Scientist: The target is a DUF3990 domain-containing protein, or possibly one domain of it, paired with a 63-residue minibinder.

Target: MEKQNLFTEEELAKVTDEAERKHLIECAQDKSKIDMKYMEIMSKYDLWEKGKRSRYFHATTHENAKKIMQDGVIRKGMDGGVYICKQPLEAARFVAIRGHETGTIFEVELEERKIVEAHDHNEAFFGCKAYMYMDDIPTAKIVKMSRYSTEQEDDKE

Starting binder: GLTFKERFDALMKDPENAGGAFTISKQDVRDALDLLDKAANKWGGEKRRETKAMIASTRKKLQ

Predicted structure:
Amino acid sequence: MEKQNLFTEEELAKVTDEAERKHLIECAQDKSKIDMKYMEIMSKYDLWEKGKRSRYFHATTHENAKKIMQDGVIRKGMDGGVYICKQPLEAARFVAIRGHETGTIFEVELEERKIVEAHDHNEAFFGCKAYMYMDDIPTAKIVKMSRYSTEQEDDKE
Amino acid sequence: GLTFKERFDALMKDPENAGGAFTISKQDVRDALDLLDKAANKWGGEKRRETKAMIASTRKKLQ
């Protein structure tokens, strides 16, 4: 059995179709392979609301953070998910490049089975991997809030 | 359920949740913009144009 930790062996055994089970294993080993077929299999075997949860970071403007807390949810964007990063400054960078000198960072605890690697934000272009959570994020999943600010650069010349 | 104020106040009363402040340098932002600029050269059409405009606007703010 190829190694992965997204699904238990008991869960994989219940996926009786060999091609479907192989596809889940491939997606578990490489989140960039997660596709509509993965989503269909997950729904077919009722696998969505189980499994490992991990900490990720979502950054936004202070104004949008207030709206999120008022609405009770971080809503999916036009790309079908919520962008997240493994490190807080990685998340802040996406807000800062849009010209925001300060912003809010949400630390969220999310189901790994709903997280895909973002295709438009590869490590070679941003110095980090970016991910996308394939659902809205209720504020109940926010475990910490912090902020970032942009400092004056050091003038060493 | 809980109101916005109640949720915010509860989250901020825990010192660990009231959290850190993180600092990103202007140079880190410029470096990220340089990488994005190079990536955008590989994109077509409106995506490239909108991205280049955003980069230019942010660079101006960082001066």

What is the site like?

Colleague: The binder's short strand pairs with target residues Arg147 to Glu151. Its first helix lies against target Met69 and Met145, and its other two helices gather around target Ile97. All structures and binding outcomes here are computed, not measured, and may be mistaken.

Scientist: Call the best design so far the reference, and take each substitution as made on it. Is K26Y a poorer binder than the start?

Colleague: No, it is predicted to be equivalent. Lys26, in the binder's second helix, touches target Thr150 and hydrogen-bonds to Gln152. Tyrosine bonds to target Glu101 instead and lies along Thr150 to Gln152, with a backbone bond to Glu151. The exchange brings no evident advantage, so lysine stays.

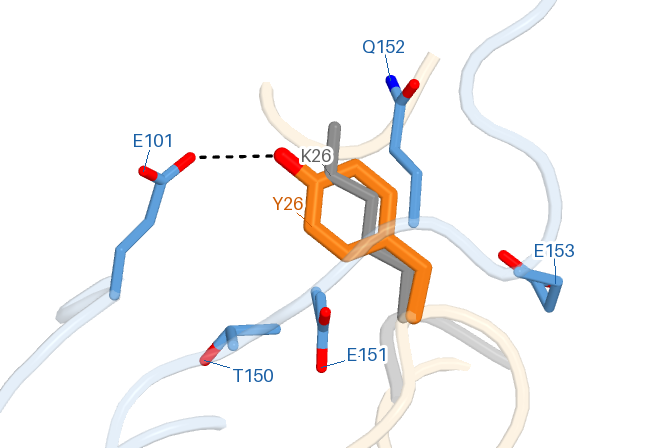
K26Y beside target Glu101 and Thr150 to Glu153, with the old side chain gray, the new one orange and target residues blue. Here and below, any dashes link polar atoms that lie close in one sampled model; the text counts only contacts that most of the models share.

Scientist: Is T58W likely to strengthen binding?

Colleague: No, the prediction is weaker binding. Thr58, in the binder's third helix, rests against target Ile97 and Gly99 and hydrogen-bonds to their backbone. Tryptophan gives no reliable pose, so lost bonds and excess bulk are only possible reasons.

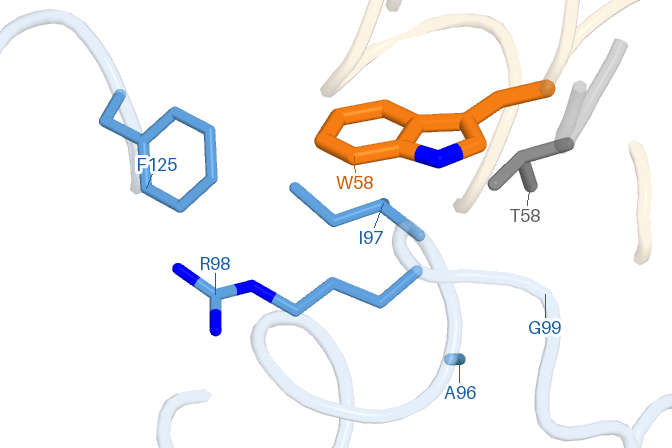
T58W with target Ala96 to Gly99 and Phe125.

Scientist: Which better describes K47R, stronger or weaker than the reference?

Colleague: Neither; modelled binding is equivalent. This third-helix position makes no lasting target contact with either side chain, and the charge is unchanged.

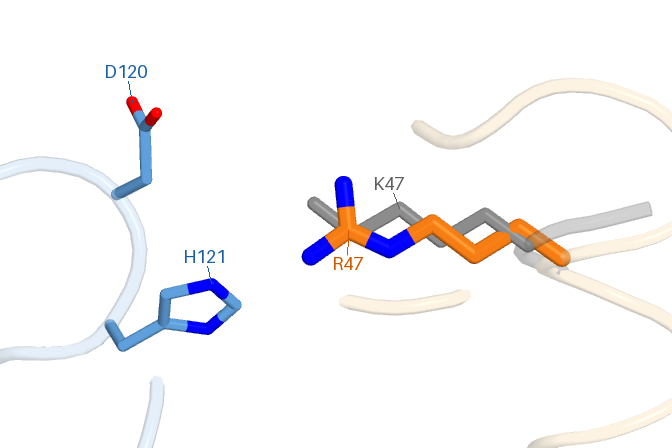
K47R with target Asp120 and His121.

Scientist: Is the K26R design a stronger binder than the reference?

Colleague: No, equivalent by prediction. Arginine forms a salt bridge with target Glu153 but gives up lysine's contact with Thr150 and hydrogen bond to Gln152. These changes may cancel.

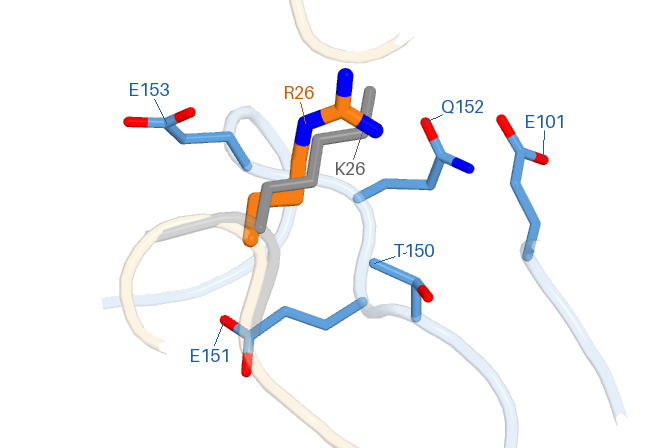
K26R with target Glu101 and Thr150 to Glu153.

Scientist: Does L33S make a poorer binder?

Colleague: Yes, it is predicted to be poorer. Leu33, in the binder's second helix, sits against target Ile97. The serine design has no dependable pose, but a small polar side chain would presumably cover that hydrophobic surface badly.

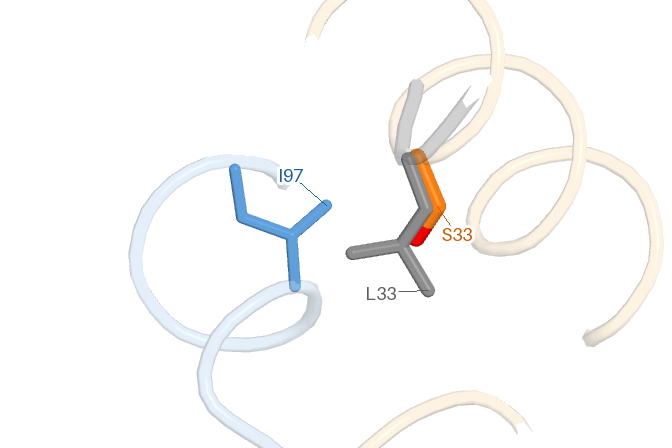
L33S with target Ile97.

Scientist: Is R30K likely to improve binding?

Colleague: No, it is expected to be neutral. Binder Arg30, in the second helix, forms a salt bridge with target Glu153, which lysine hardly reaches. That suggests this particular bridge adds little.

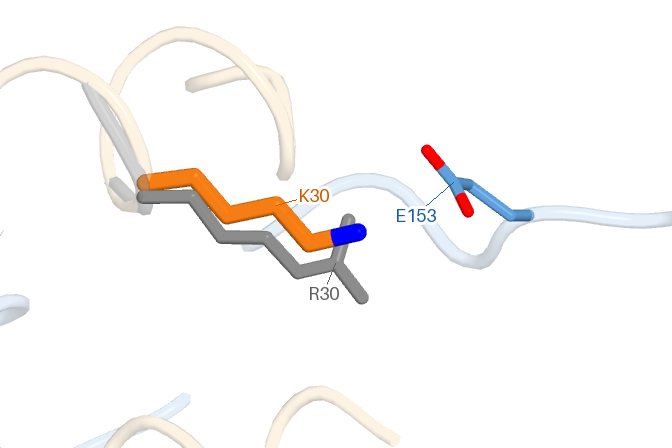
R30K with target Glu153.

Scientist: Is T58I stronger or weaker than the reference?

Colleague: Weaker, as modelled, and its pose is uncertain. Isoleucine branches like threonine but has no hydroxyl to offer the backbone of target Ile97 and Gly99. Since tryptophan also fares worse, a small hydrogen-bonding side chain seems to suit this spot.

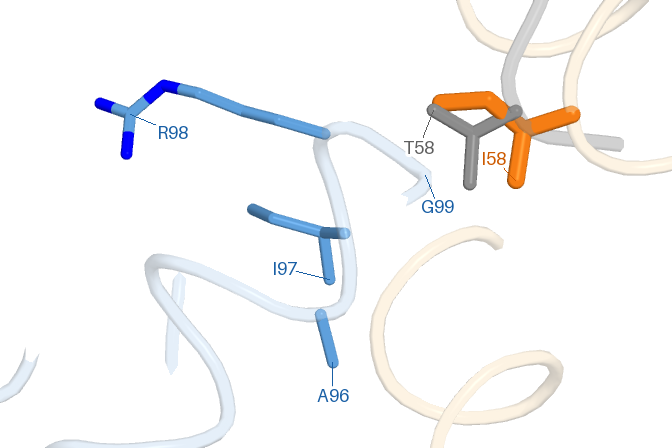
T58I with target Ala96 to Gly99.

Scientist: Is the L11M design a stronger binder?

Colleague: Yes, it is predicted to be stronger, and it becomes the reference. Leu11, in the binder's first helix, touches target Met145, while methionine reaches Ser146 too. Its longer, flexible chain may help the helix settle, since binder Phe4 also gains contact with target Ile142 and Met145, and binder Phe8 with target Ala65.

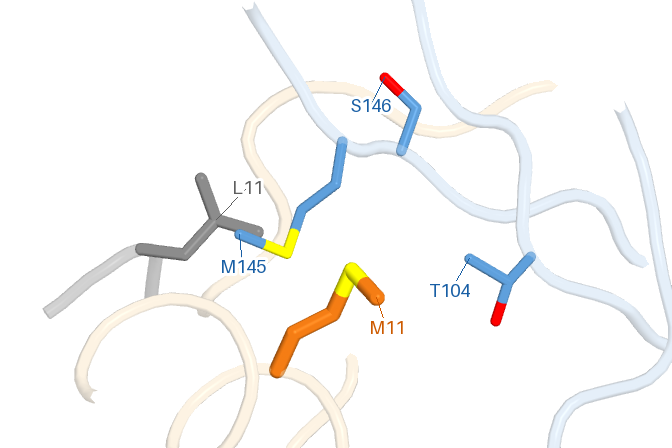
L11M with target Thr104, Met145 and Ser146, the old binder overlaid on the new pose.

Scientist: With Met11 in place, does I24S make a poorer binder?

Colleague: Yes, computed binding is poorer. From the binder's strand, Ile24 nestles among target Leu89, Ala92, Arg93 and Tyr148. Serine keeps the backbone pairing and hydrogen-bonds to Tyr148, but loses that packing. The new bond apparently cannot replace the hydrophobic contact.

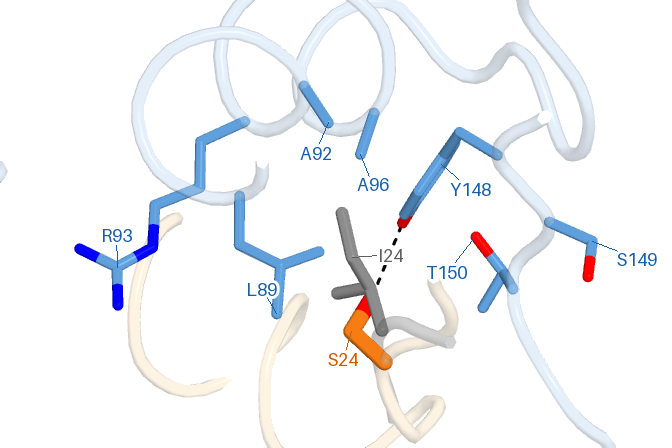
I24S with target Leu89, Ala92, Arg93, Ala96 and Tyr148 to Thr150.

Scientist: Is L33Y likely to strengthen binding?

Colleague: No, it is predicted to weaken it greatly. No trustworthy pose shows what replaces leucine's contact with target Ile97. With serine also worse, I infer that this position needs a nonpolar side chain of moderate size.

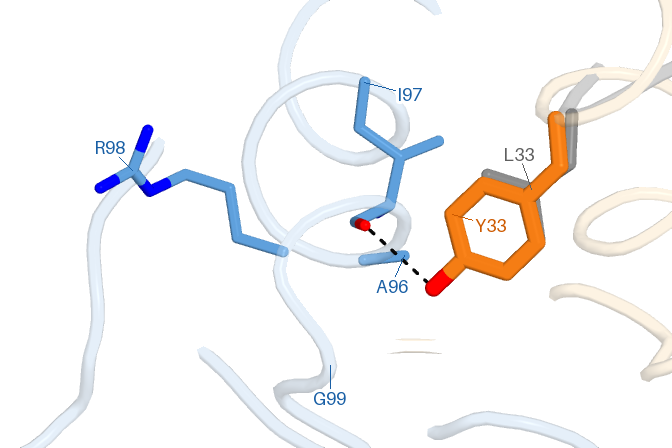
L33Y with target Ala96 to Gly99.

Scientist: Which describes M54E better, a stronger binder or a weaker one?

Colleague: A weaker one, by prediction. Both side chains reach from the binder's third helix to target Arg98, but glutamate forms no salt bridge despite the opposite charge. Shielding an unpaired carboxylate from water may be costly, though the contacts leave the cause open.

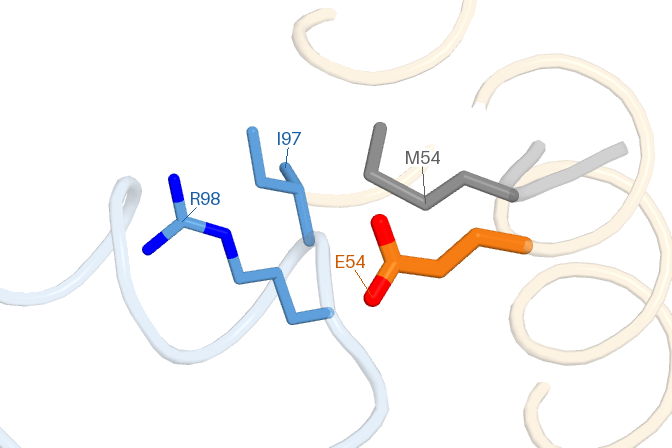
M54E with target Ile97 and Arg98.

Scientist: Is the F4L design stronger than the reference?

Colleague: Yes, its predicted binding is far stronger, and it is the new reference. Phe4, in the binder's first helix, touches target Met69, Ile142 and Met145. Leucine keeps these and adds Thr139, while binder Met11 gains packing and a backbone hydrogen bond with target Arg147. A smaller, branched side chain may seat the helix better than a flat ring.

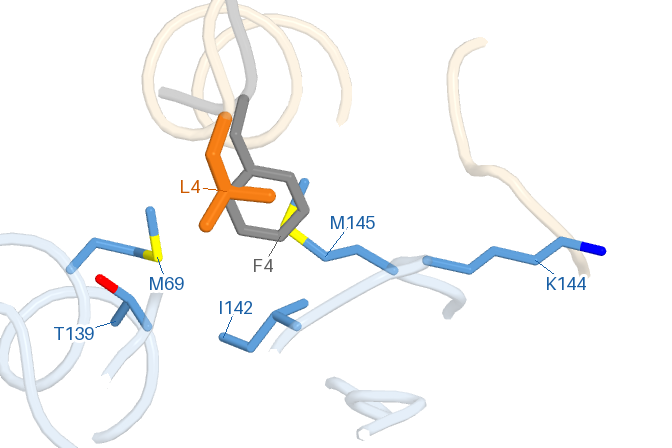
F4L with target Met69, Thr139, Ile142, Lys144 and Met145.

Scientist: On F4L/L11M, does M11Q give a poorer binder?

Colleague: Yes, poorer in the predictions. Methionine lies along target Met145, Ser146 and Arg147, whereas glutamine touches only Met145. Binder Gly19 and Gly20 also lose backbone hydrogen bonds to that strand. Glutamine is similar in length, so its polarity is a plausible cause.

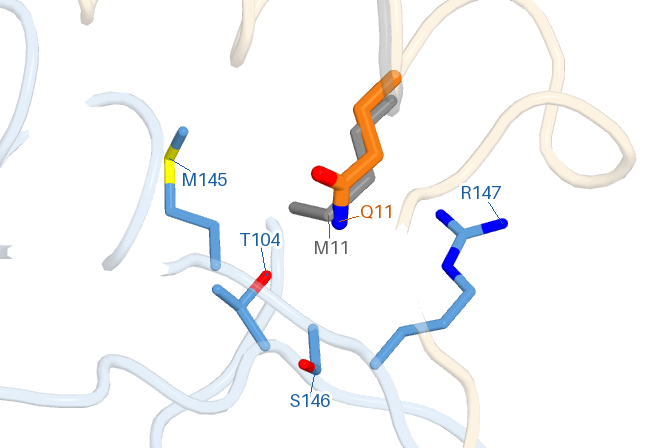
M11Q with target Thr104 and Met145 to Arg147.

Scientist: Should we expect S25D to strengthen binding?

Colleague: No, the computed effect is neutral. Ser25, on the binder's strand, only grazes target Thr150 and Glu151. Aspartate forms a salt bridge with target Lys156 but also approaches the negative Glu153, so repulsion may offset attraction. Serine stays.

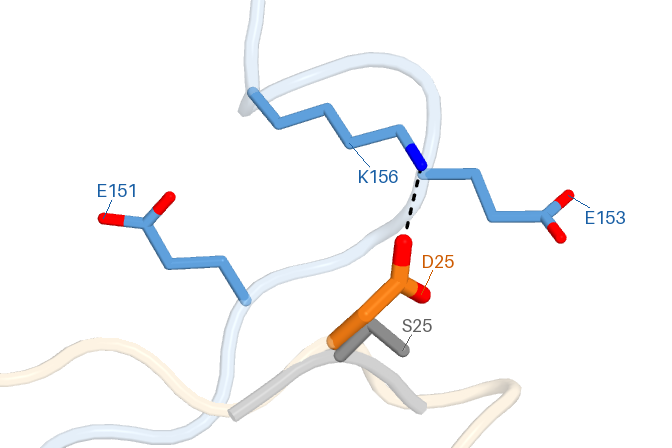
S25D with target Glu151, Glu153 and Lys156.

Scientist: Is A21N better described as stronger or weaker?

Colleague: Stronger, as predicted, so it joins the reference. At this strand position, alanine and asparagine alike only brush target Arg147. Binder Leu36 gains contact with target Phe125 elsewhere, but the local contacts do not explain the improvement.

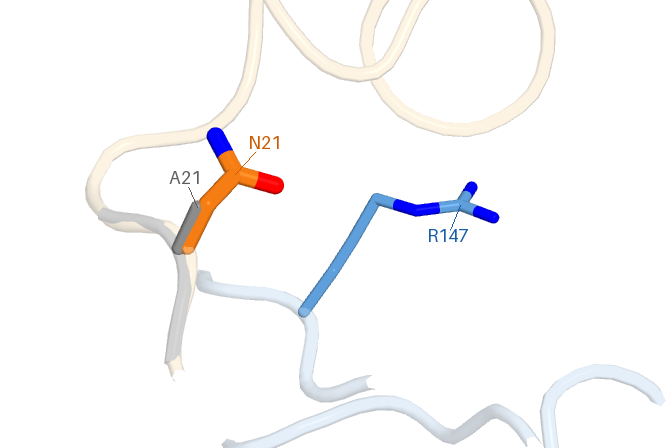
A21N with target Arg147.

Scientist: Does K26R give a stronger binder on this reference?

Colleague: No, it is again predicted to be equivalent. Here lysine touches target Gln152 and Glu153 and makes a backbone bond with Glu151, while arginine simply rests against Glu151. The position seems tolerant of shifting contacts.

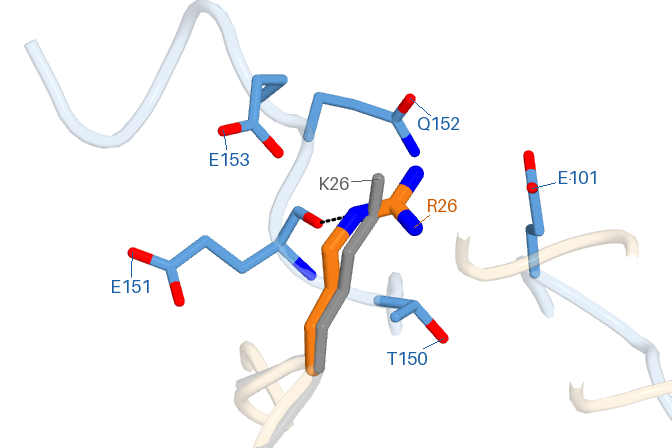
K26R beside target Glu101 and Thr150 to Glu153.

Scientist: Is the F8N design a poorer binder than the reference?

Colleague: Yes, modelled binding is poorer. Phe8, in the binder's first helix, covers target Ala65, Lys66, Met69 and Met145. Asparagine packs only against Met69, hydrogen-bonding to its backbone and to target Thr139. Binder Leu4 also loses contact with target Met69, Thr139 and Ile142. The added bonds apparently do not repay the lost packing.

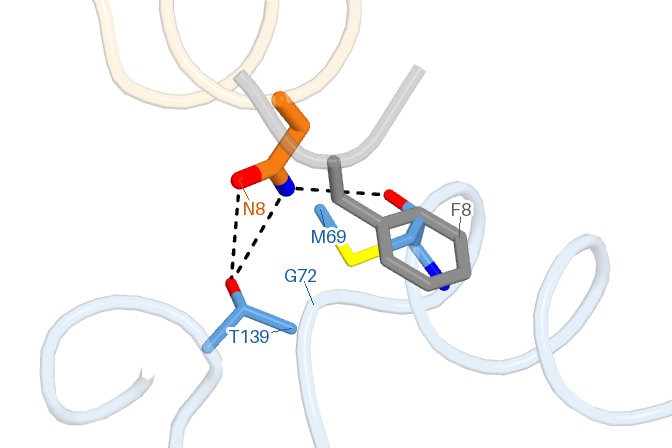
F8N with target Met69, Gly72 and Thr139, the old binder overlaid on the new pose.

Scientist: Which design is best overall?

Colleague: F4L/L11M/A21N, which is predicted to bind far better than the start.

Its sequence: GLTLKERFDAMMKDPENAGGNFTISKQDVRDALDLLDKAANKWGGEKRRETKAMIASTRKKLQ

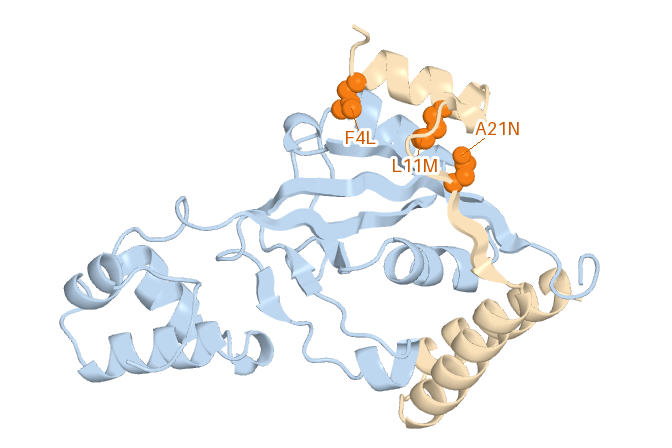
The final complex, with the target pale blue, the binder pale orange and side chains that differ from the start as orange spheres.

Scientist: What does this target want from a binder?

Colleague: The predictions favor a hydrophobic face on the binder's first helix, with Leu4, Phe8 and Met11 covering the surface around target Met69 and Met145. They favor a strand that pairs with the target's backbone and presents nonpolar Ile24 to target Arg93 and Tyr148. Binder Phe22 packs alongside, though no substitution tests it, and Asn21 is preferred for unclear reasons. Near target Ile97 to Gly99, they favor binder Leu33 for its moderate nonpolar bulk, uncharged Met54, and Thr58 with its small size and hydroxyl.

They argue against polar replacements at binder positions 8, 11, 24 and 33, glutamate at 54, and larger side chains at 58. New hydrogen bonds do not appear to make up for lost packing, and rearranging polar contacts at binder positions 25, 26 and 30 leaves predicted binding about the same.